# Varying a minibinder against UPF0237 protein CLJU_c29240

Picture the surface that our binder covered: a face of beta strands, studded with hydrophobic side chains and a few polar ones, and beside it a short helix leading into the C-terminal tail. It belongs to UPF0237 protein CLJU_c29240, from Bacillota.

Here is the target sequence: MKSFITVLGEDKTGIIYKVTSVLFENNINILDINQTLIEGYFTMVMLVDLSKMKTDFIELKNHLENKAKEIGVVIKLQREDIFTSMHQI

And here is the starting minibinder, 83 residues long: SEAALFNNPNIDDPEWVRRAGRYLRRKGPALGRLFHMLLIFAKVVEFDPEGRAIFRIILRALLRVERDEPLRRFIRYLIRYLQ

The two are predicted to dock like this:
Amino acid sequence: MKSFITVLGEDKTGIIYKVTSVLFENNINILDINQTLIEGYFTMVMLVDLSKMKTDFIELKNHLENKAKEIGVVIKLQREDIFTSMHQI
Amino acid sequence: SEAALFNNPNIDDPEWVRRAGRYLRRKGPALGRLFHMLLIFAKVVEFDPEGRAIFRIILRALLRVERDEPLRRFIRYLIRYLQ
Repeated sequence: MKSFITVLGEDKTGIIYKVTSVLFENNINILDINQTLIEGYFTMVMLVDLSKMKTDFIELKNHLENKAKEIGVVIKLQREDIFTSMHQI
Repeated sequence: SEAALFNNPNIDDPEWVRRAGRYLRRKGPALGRLFHMLLIFAKVVEFDPEGRAIFRIILRALLRVERDEPLRRFIRYLIRYLQ
């Protein structure tokens, strides 16, 4: 089961570490990561594998929302099965 | 000619998304990657007012520096889509 994790907000030290620490704690593998700074704004999309995670989707969503509030960014978790055209990058 | 796809963008139309992505990817891999990131961001935040507001700010910032006209048209479309 695959999902997207999207992170948006003002750039600051430690965003990647803090977000990926939640993934590590829950045994979530990162399959792909694309990160860009746009005029001082942090933007990142990760494709993650939830097949072996130590928690459930709702609890993971809650953990990421709490982390977003701590950092001061927006973090969204969405299943890959939404019908967005996913042409290879 | 294919740039005309960007006169009438529609991220809710899978065929438009596929053709637009292919066009930009052929023009440059970085343009294709940026297109897909922006598409994902828009769909992920479309029902979240805070996410929409922050992403519109990012889109306006990107529009100040992006030089590819088809991609600029797409960015302007996304700003309106997320209002």

Nothing here was measured: the structures were predicted, and each effect on binding was judged by computation from the modelled interface. Every candidate was built on the best design so far, which I will call the incumbent, and compared with it.

## V44Y

Let us begin in binder helix 3, where V44 rested against target T6 and K76. This candidate put a tyrosine there.

It was predicted to bind more weakly, and the starting design remained the incumbent. The binder could no longer be placed reliably, so we had no new contacts to inspect. A plausible reading is that the ring was too large for a spot so close to the target's strands.

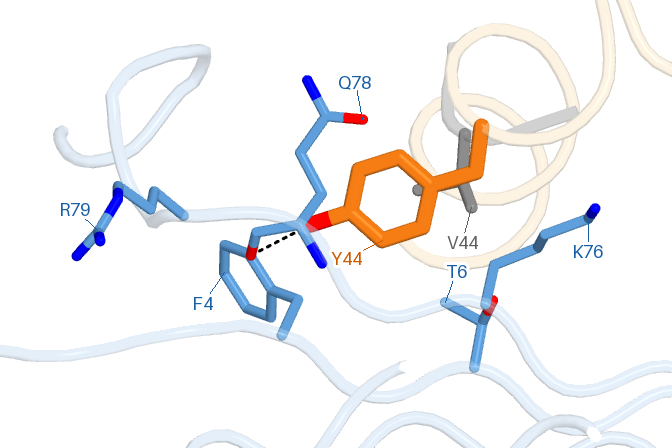
V44Y near target T6, K76 and Q78, with the old side chain in gray, the new one in orange and target residues in blue. Here and below, any dashes link polar atoms that lie close in one sampled model; some don't hold up in repeat predictions, and the text doesn't count them.

## V17H

Over in helix 2, binder V17 only grazed target S85. What would a larger, more polar histidine do?

Predicted affinity stayed about level, and valine was kept. Histidine made the same glancing contact, which suggests that neither side chain was engaged enough for its chemistry to matter.

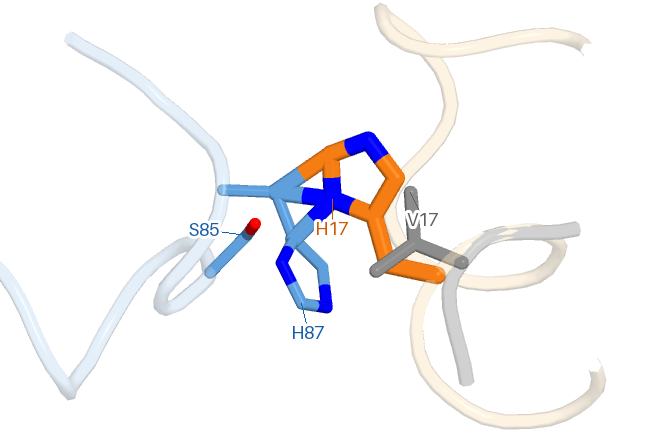
V17H beside target S85 and H87.

## D48G

Binder D48, in the loop between helices 3 and 4, formed a salt bridge with target K76. The mutation to glycine removed its side chain altogether.

This was expected to reduce affinity, so aspartate stayed. No dependable model of the complex emerged. Losing the charge pair is the simplest explanation, although glycine may also have loosened the loop.

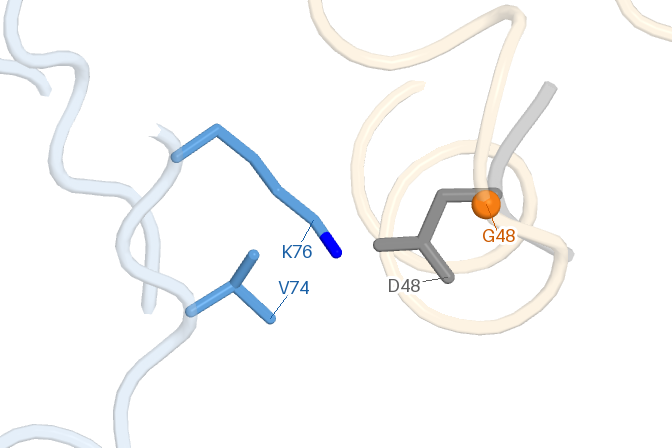
D48G with target V74 and K76.

## R18S and R33L

Two binder arginines changed together. R18 in helix 2, which brushed target S85, became serine, and R33 in helix 3, which had no consistent partner on the target, became leucine.

The pair was predicted to bind more weakly and was dropped. Its position on the target was uncertain, and the sparse original contacts do not explain the loss. Altered charge or folding might have mattered, but we cannot blame either mutation alone.

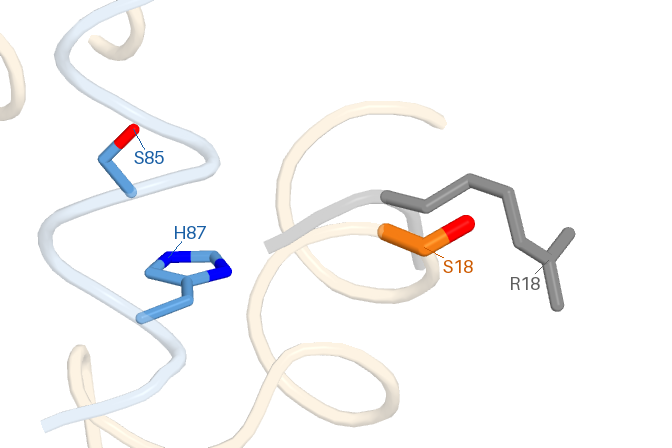
R18S near target S85 and H87.

## I54V

Now to helix 4, where binder I54 lay against target L8. Valine kept the branched, hydrophobic character with one carbon fewer.

The prediction was tighter binding, and this candidate became the incumbent. V54 still met target L8 and also reached target V74. Perhaps the shorter side chain let the helix settle more comfortably onto the strands.

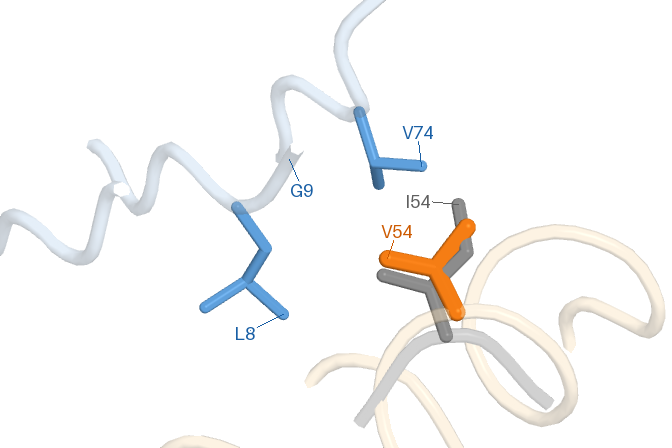
I54V among target L8, G9 and V74.

## K43L and V44L

Back in helix 3, two neighbours became leucine. Binder K43 had only skimmed target F83, while V44, in this incumbent, sat against target K76 and Q78.

Together they were expected to reduce affinity sharply, and neither was kept. The bound arrangement could not be modelled with confidence. Crowding at position 44 would agree with the tyrosine result, but the loss of the lysine may have contributed too.

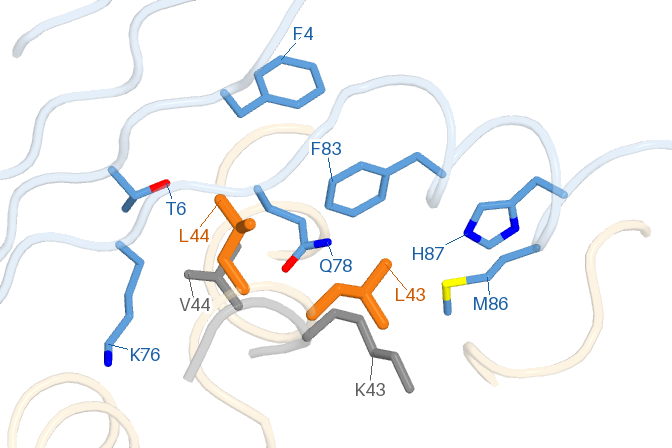
K43L and V44L with target T6, K76, Q78 and F83.

## I58M

Binder I58, in helix 4, nestled among target L8, I38, Y41 and T43. It was exchanged for methionine, also hydrophobic but unbranched and more flexible.

The candidate was predicted to bind about as tightly as the incumbent, which stayed. M58 held target I38 and Y41 but let go of L8 and T43. Elsewhere, binder E50 lost target V74, and binder I57 and A61 lost target Y41, while binder F41 and V44 gained target V7 and F83, respectively. The gains may have offset the losses.

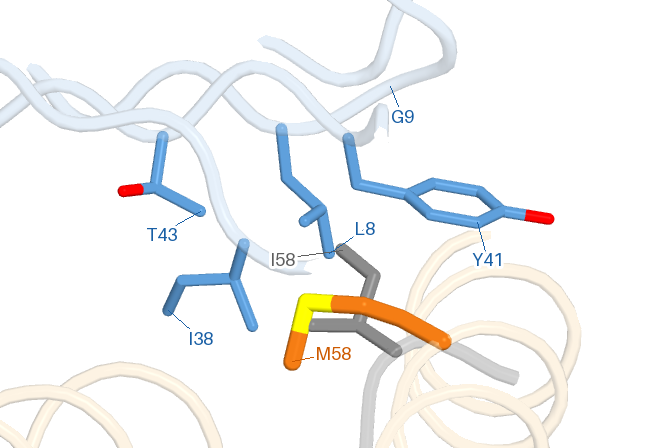
I58M surrounded by target L8, I38, Y41 and T43.

## L39F and E50M

Here binder L39 in helix 3, which leaned on target M86, became phenylalanine. Binder E50 in helix 4, which lay against target V74, became methionine.

Weaker binding was predicted, and both were set aside. F39 still contacted target M86, whereas M50 hardly reached target V74. Extra hydrophobicity apparently bought no extra packing, though we cannot say which mutation carried the cost.

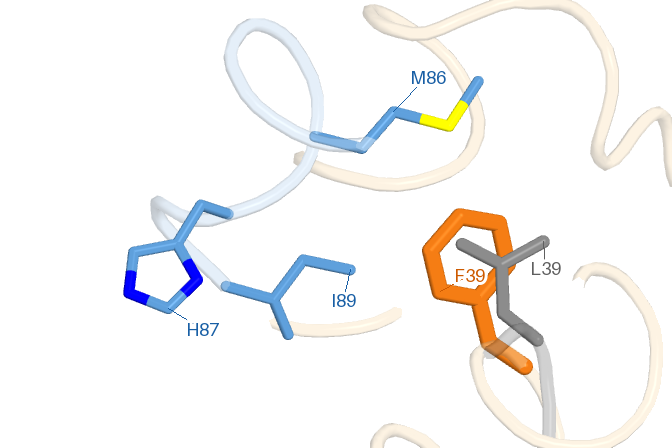
L39F next to target M86, H87 and I89.

## E50W and F55I

This candidate changed helix 4 twice, putting tryptophan in place of binder E50, next to target V74, and isoleucine in place of binder F55, which pressed on target L8.

It was predicted to bind far more weakly, and the incumbent stood. There was no trustworthy placement to examine. The bulky tryptophan could have obstructed the approach, the isoleucine could have disturbed packing around target L8, or both.

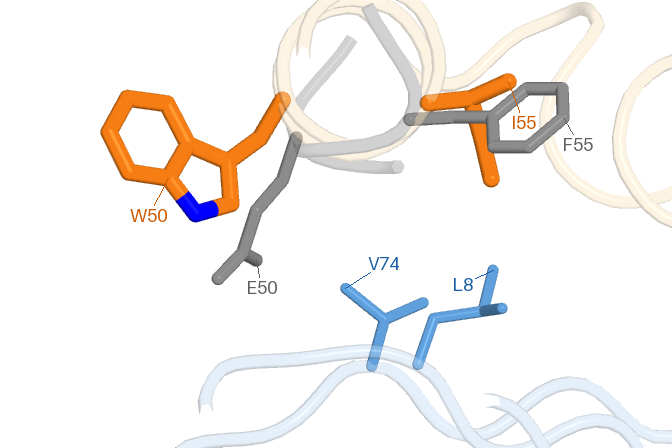
E50W and F55I with target L8 and V74.

## L39M

We return to binder L39 and its contact with target M86, this time with methionine as the only mutation.

Expected affinity was essentially unchanged, so leucine remained. M39 kept the same partner. Binder R25 gained a hydrogen bond to the backbone of target I89 and binder V44 reached target F83, while binder A61 lost target Y41. One flexible hydrophobic side chain seemingly stood in for another.

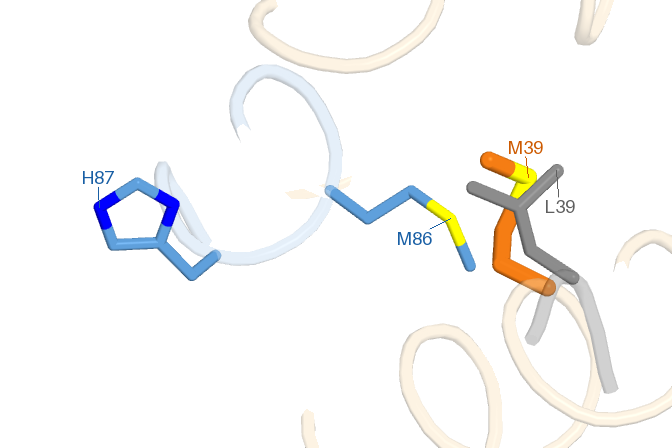
L39M beside target M86 and H87.

## I58Q

Binder I58, in its cluster of target L8, I38, Y41 and T43, next became glutamine. Think of something roughly methionine's size, but ending in a polar amide.

The mutation was expected to reduce affinity greatly and was discarded. The binder found no convincing seat on the target. Since methionine had been tolerated, polarity was the likely problem: burying an amide is costly unless something replaces its hydrogen bonds to water.

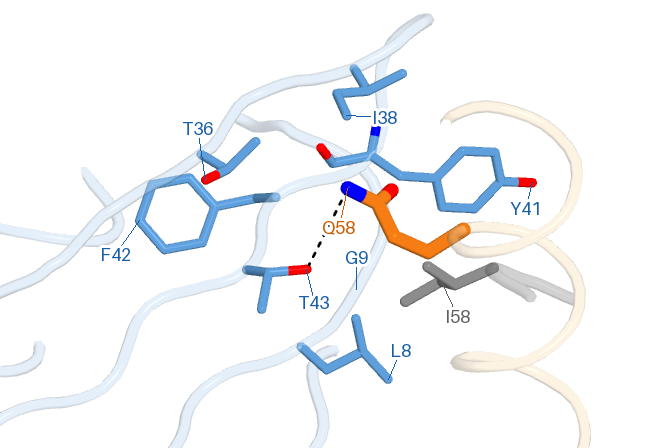
I58Q among target L8, I38, Y41 and T43.

## H36V

In helix 3 of the incumbent, binder H36 rested on target H87. Valine replaced its ring with a small hydrophobic branch.

Binding was predicted to be much the same, and histidine was retained. V36 made no lasting contact with the target, so the histidine's contact probably contributed little in this background.

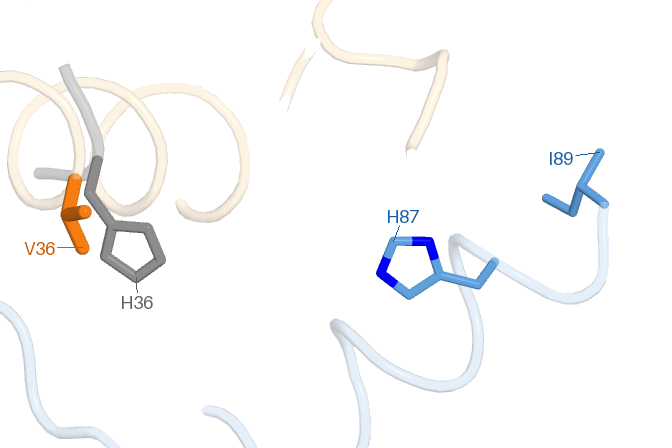
H36V near target H87 and I89.

## V54W

Binder V54 touched target L8 and V74. This candidate gave the position the largest side chain available, tryptophan.

It was predicted to bind more weakly, leaving valine in place. W54 spread over target G9, E10, Y41 and V74 but left L8, and binder V44 picked up target F83. Notice that touching more residues did not help. A compact fit against target L8 may have mattered more.

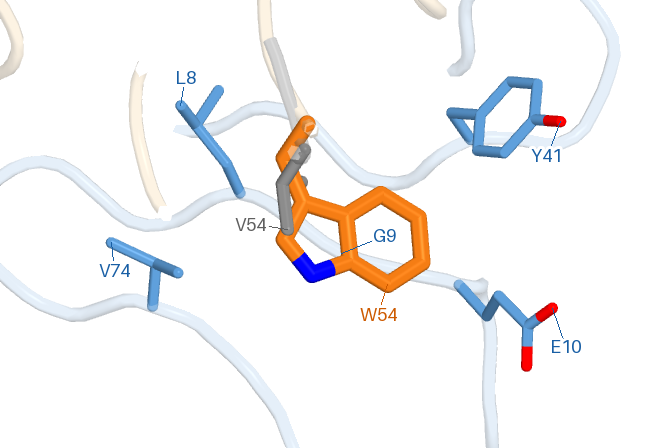
V54W with target L8, G9, E10, Y41 and V74.

## V44A

Binder V44, still lying against target K76 and Q78, was now trimmed to alanine.

This candidate was predicted to bind far more tightly and took over as the incumbent. A44 contacted target T6 as well as K76 and Q78. Along the same helix, binder M37 gained target N34 and V45, and binder K43 settled onto target F83, although binder E50 in helix 4 lost target V74.

The likely lesson is that a lone methyl group let helix 3 sit closer to the strands. Alanine also suits a helix better than valine does. The steric reading agrees with the tyrosine result and with the leucine pair.

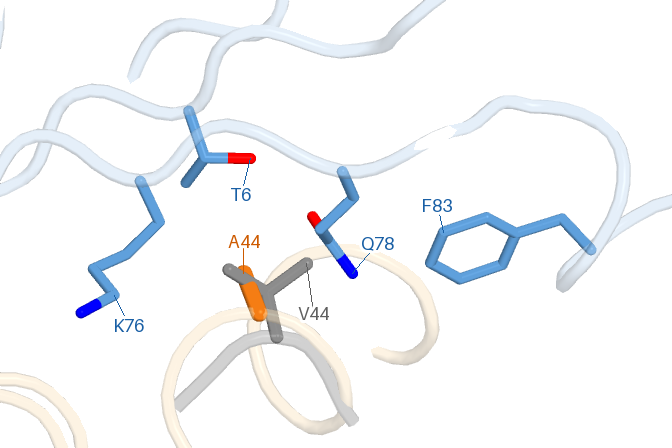
V44A facing target T6, K76, Q78 and F83.

## L39H

In the new incumbent, binder L39 touched target M86 and H87. It became histidine, whose ring can both pack and form hydrogen bonds.

The mutation was expected to enhance affinity, and it was carried forward. H39 lay against target F83 and H87 and hydrogen-bonded to the latter. Binder I40 gained a contact with target H87 and, through its backbone, a hydrogen bond to target Q78, while binder D48 added packing against target K76. Methionine had made no real difference in an earlier background, so the benefit plausibly came from offering the target's histidine a polar partner.

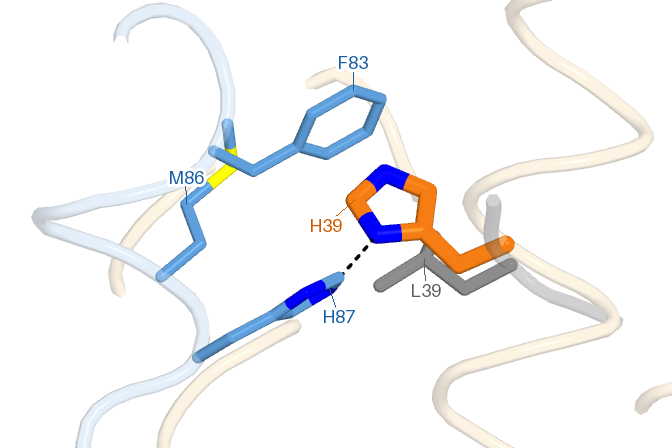
L39H alongside target F83, M86 and H87.

## K43A and V45R

Two positions in helix 3 changed here. Binder K43, which lay on target F83, became alanine. Binder V45, in only faint contact with target L8, V74 and K76, became arginine.

Much weaker binding was predicted, and the incumbent held. The binder shifted on the target, leaving A43 just brushing target I82 and R45 without a stable partner. Binder M37 lost target N34, and binder I40 lost both target F83 and its backbone hydrogen bond to target Q78. Removing the lysine's packing, or introducing a long charged group near hydrophobic residues, could each have unseated the helix.

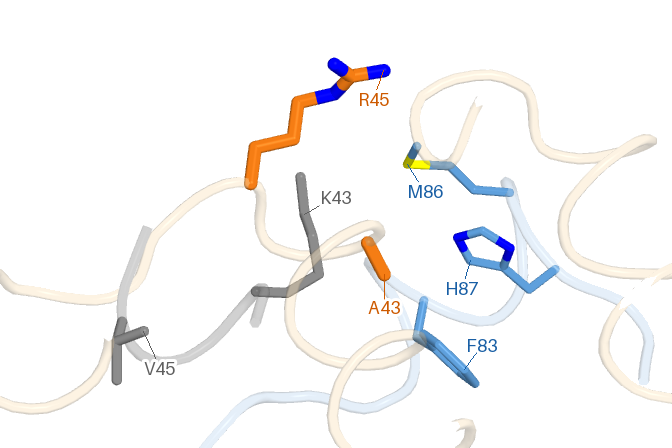
K43A and V45R near target F83, M86 and H87, with the old binder laid onto the new pose.

## F55L and L62F

Within helix 4, a phenylalanine and a leucine traded places. Binder F55 had contacted target L8, and binder L62 had contacted target I38.

The result was predicted to bind more tightly, and both mutations entered the incumbent. Each new residue kept its position's partner. Target I38 gained binder A61 but lost binder I58, and binder M37 parted from target N34. The helix may have fitted better with its bulk redistributed, but the contacts give no clear explanation, and neither mutation can take the credit alone.

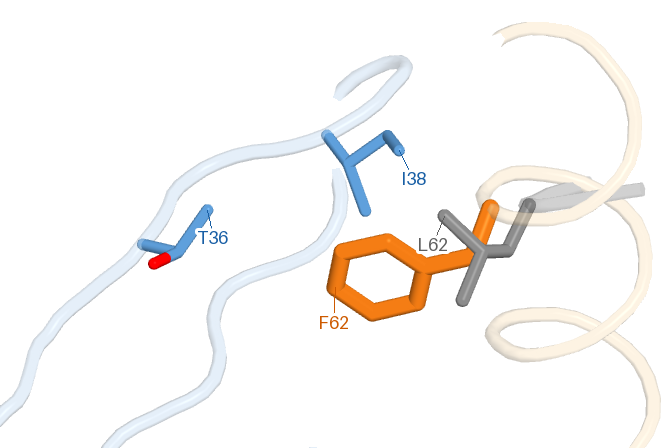
L62F beside target T36 and I38.

## F62M

Binder F62, resting on target I38, was then changed to methionine.

Predicted affinity hardly moved, so phenylalanine stayed. M62 also met target I38, suggesting that a hydrophobic side chain could serve here without being aromatic.

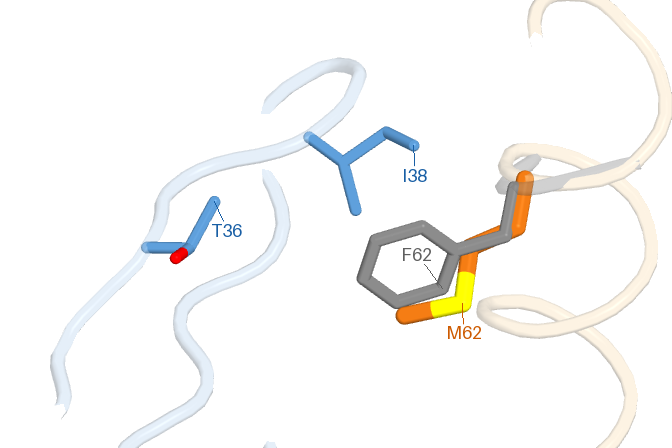
F62M beside target T36 and I38.

## The resulting design

The best design overall carried L39H, V44A, I54V, F55L and L62F. It was predicted to bind far more tightly than the starting design, and its interface was modelled with confidence.

Here is its sequence: SEAALFNNPNIDDPEWVRRAGRYLRRKGPALGRLFHMLHIFAKAVEFDPEGRAVLRIILRAFLRVERDEPLRRFIRYLIRYLQ

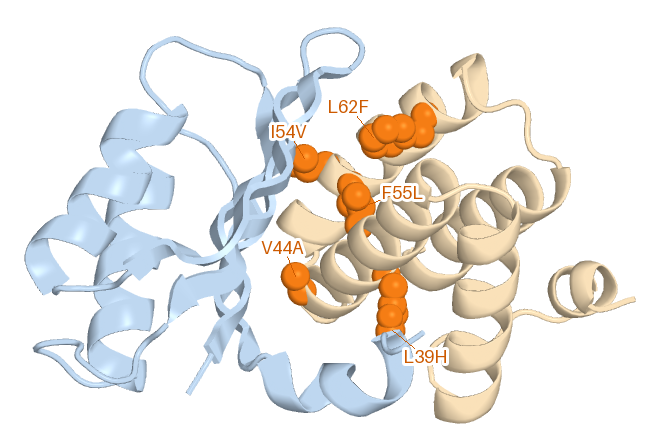
The whole final complex, with the target in pale blue, the binder in pale orange and side chains that differ from the start as orange spheres.

## What this target wants from a binder

So what did the predictions favor? In helix 3, they favored a very small residue at binder position 44, facing target T6, K76 and Q78, and a histidine at binder position 39, able to hydrogen-bond to target H87. Between them, binder I40 covered target F4, F83 and H87, and binder F41 covered target T6, L8, T43 and V45, though neither was varied. In the following loop, the predictions favored keeping the acidic binder D48 opposite target K76.

Along binder helix 4, they favored hydrophobic side chains of suitable size: a compact valine at 54 against target L8, and isoleucine or methionine at 58 beside target Y41. Leucine at binder position 55 did well in combination with phenylalanine or methionine at 62, which met target I38.

They argued against large rings at binder positions 44 and 54, glycine at 48 and a polar amide at 58. The paired mutations involving binder positions 18 and 33, 43 and 44, 43 and 45, or 50 also fared poorly, without revealing a single culprit. On this surface, predicted affinity seemed to depend more on close fit and matched chemistry than on added bulk.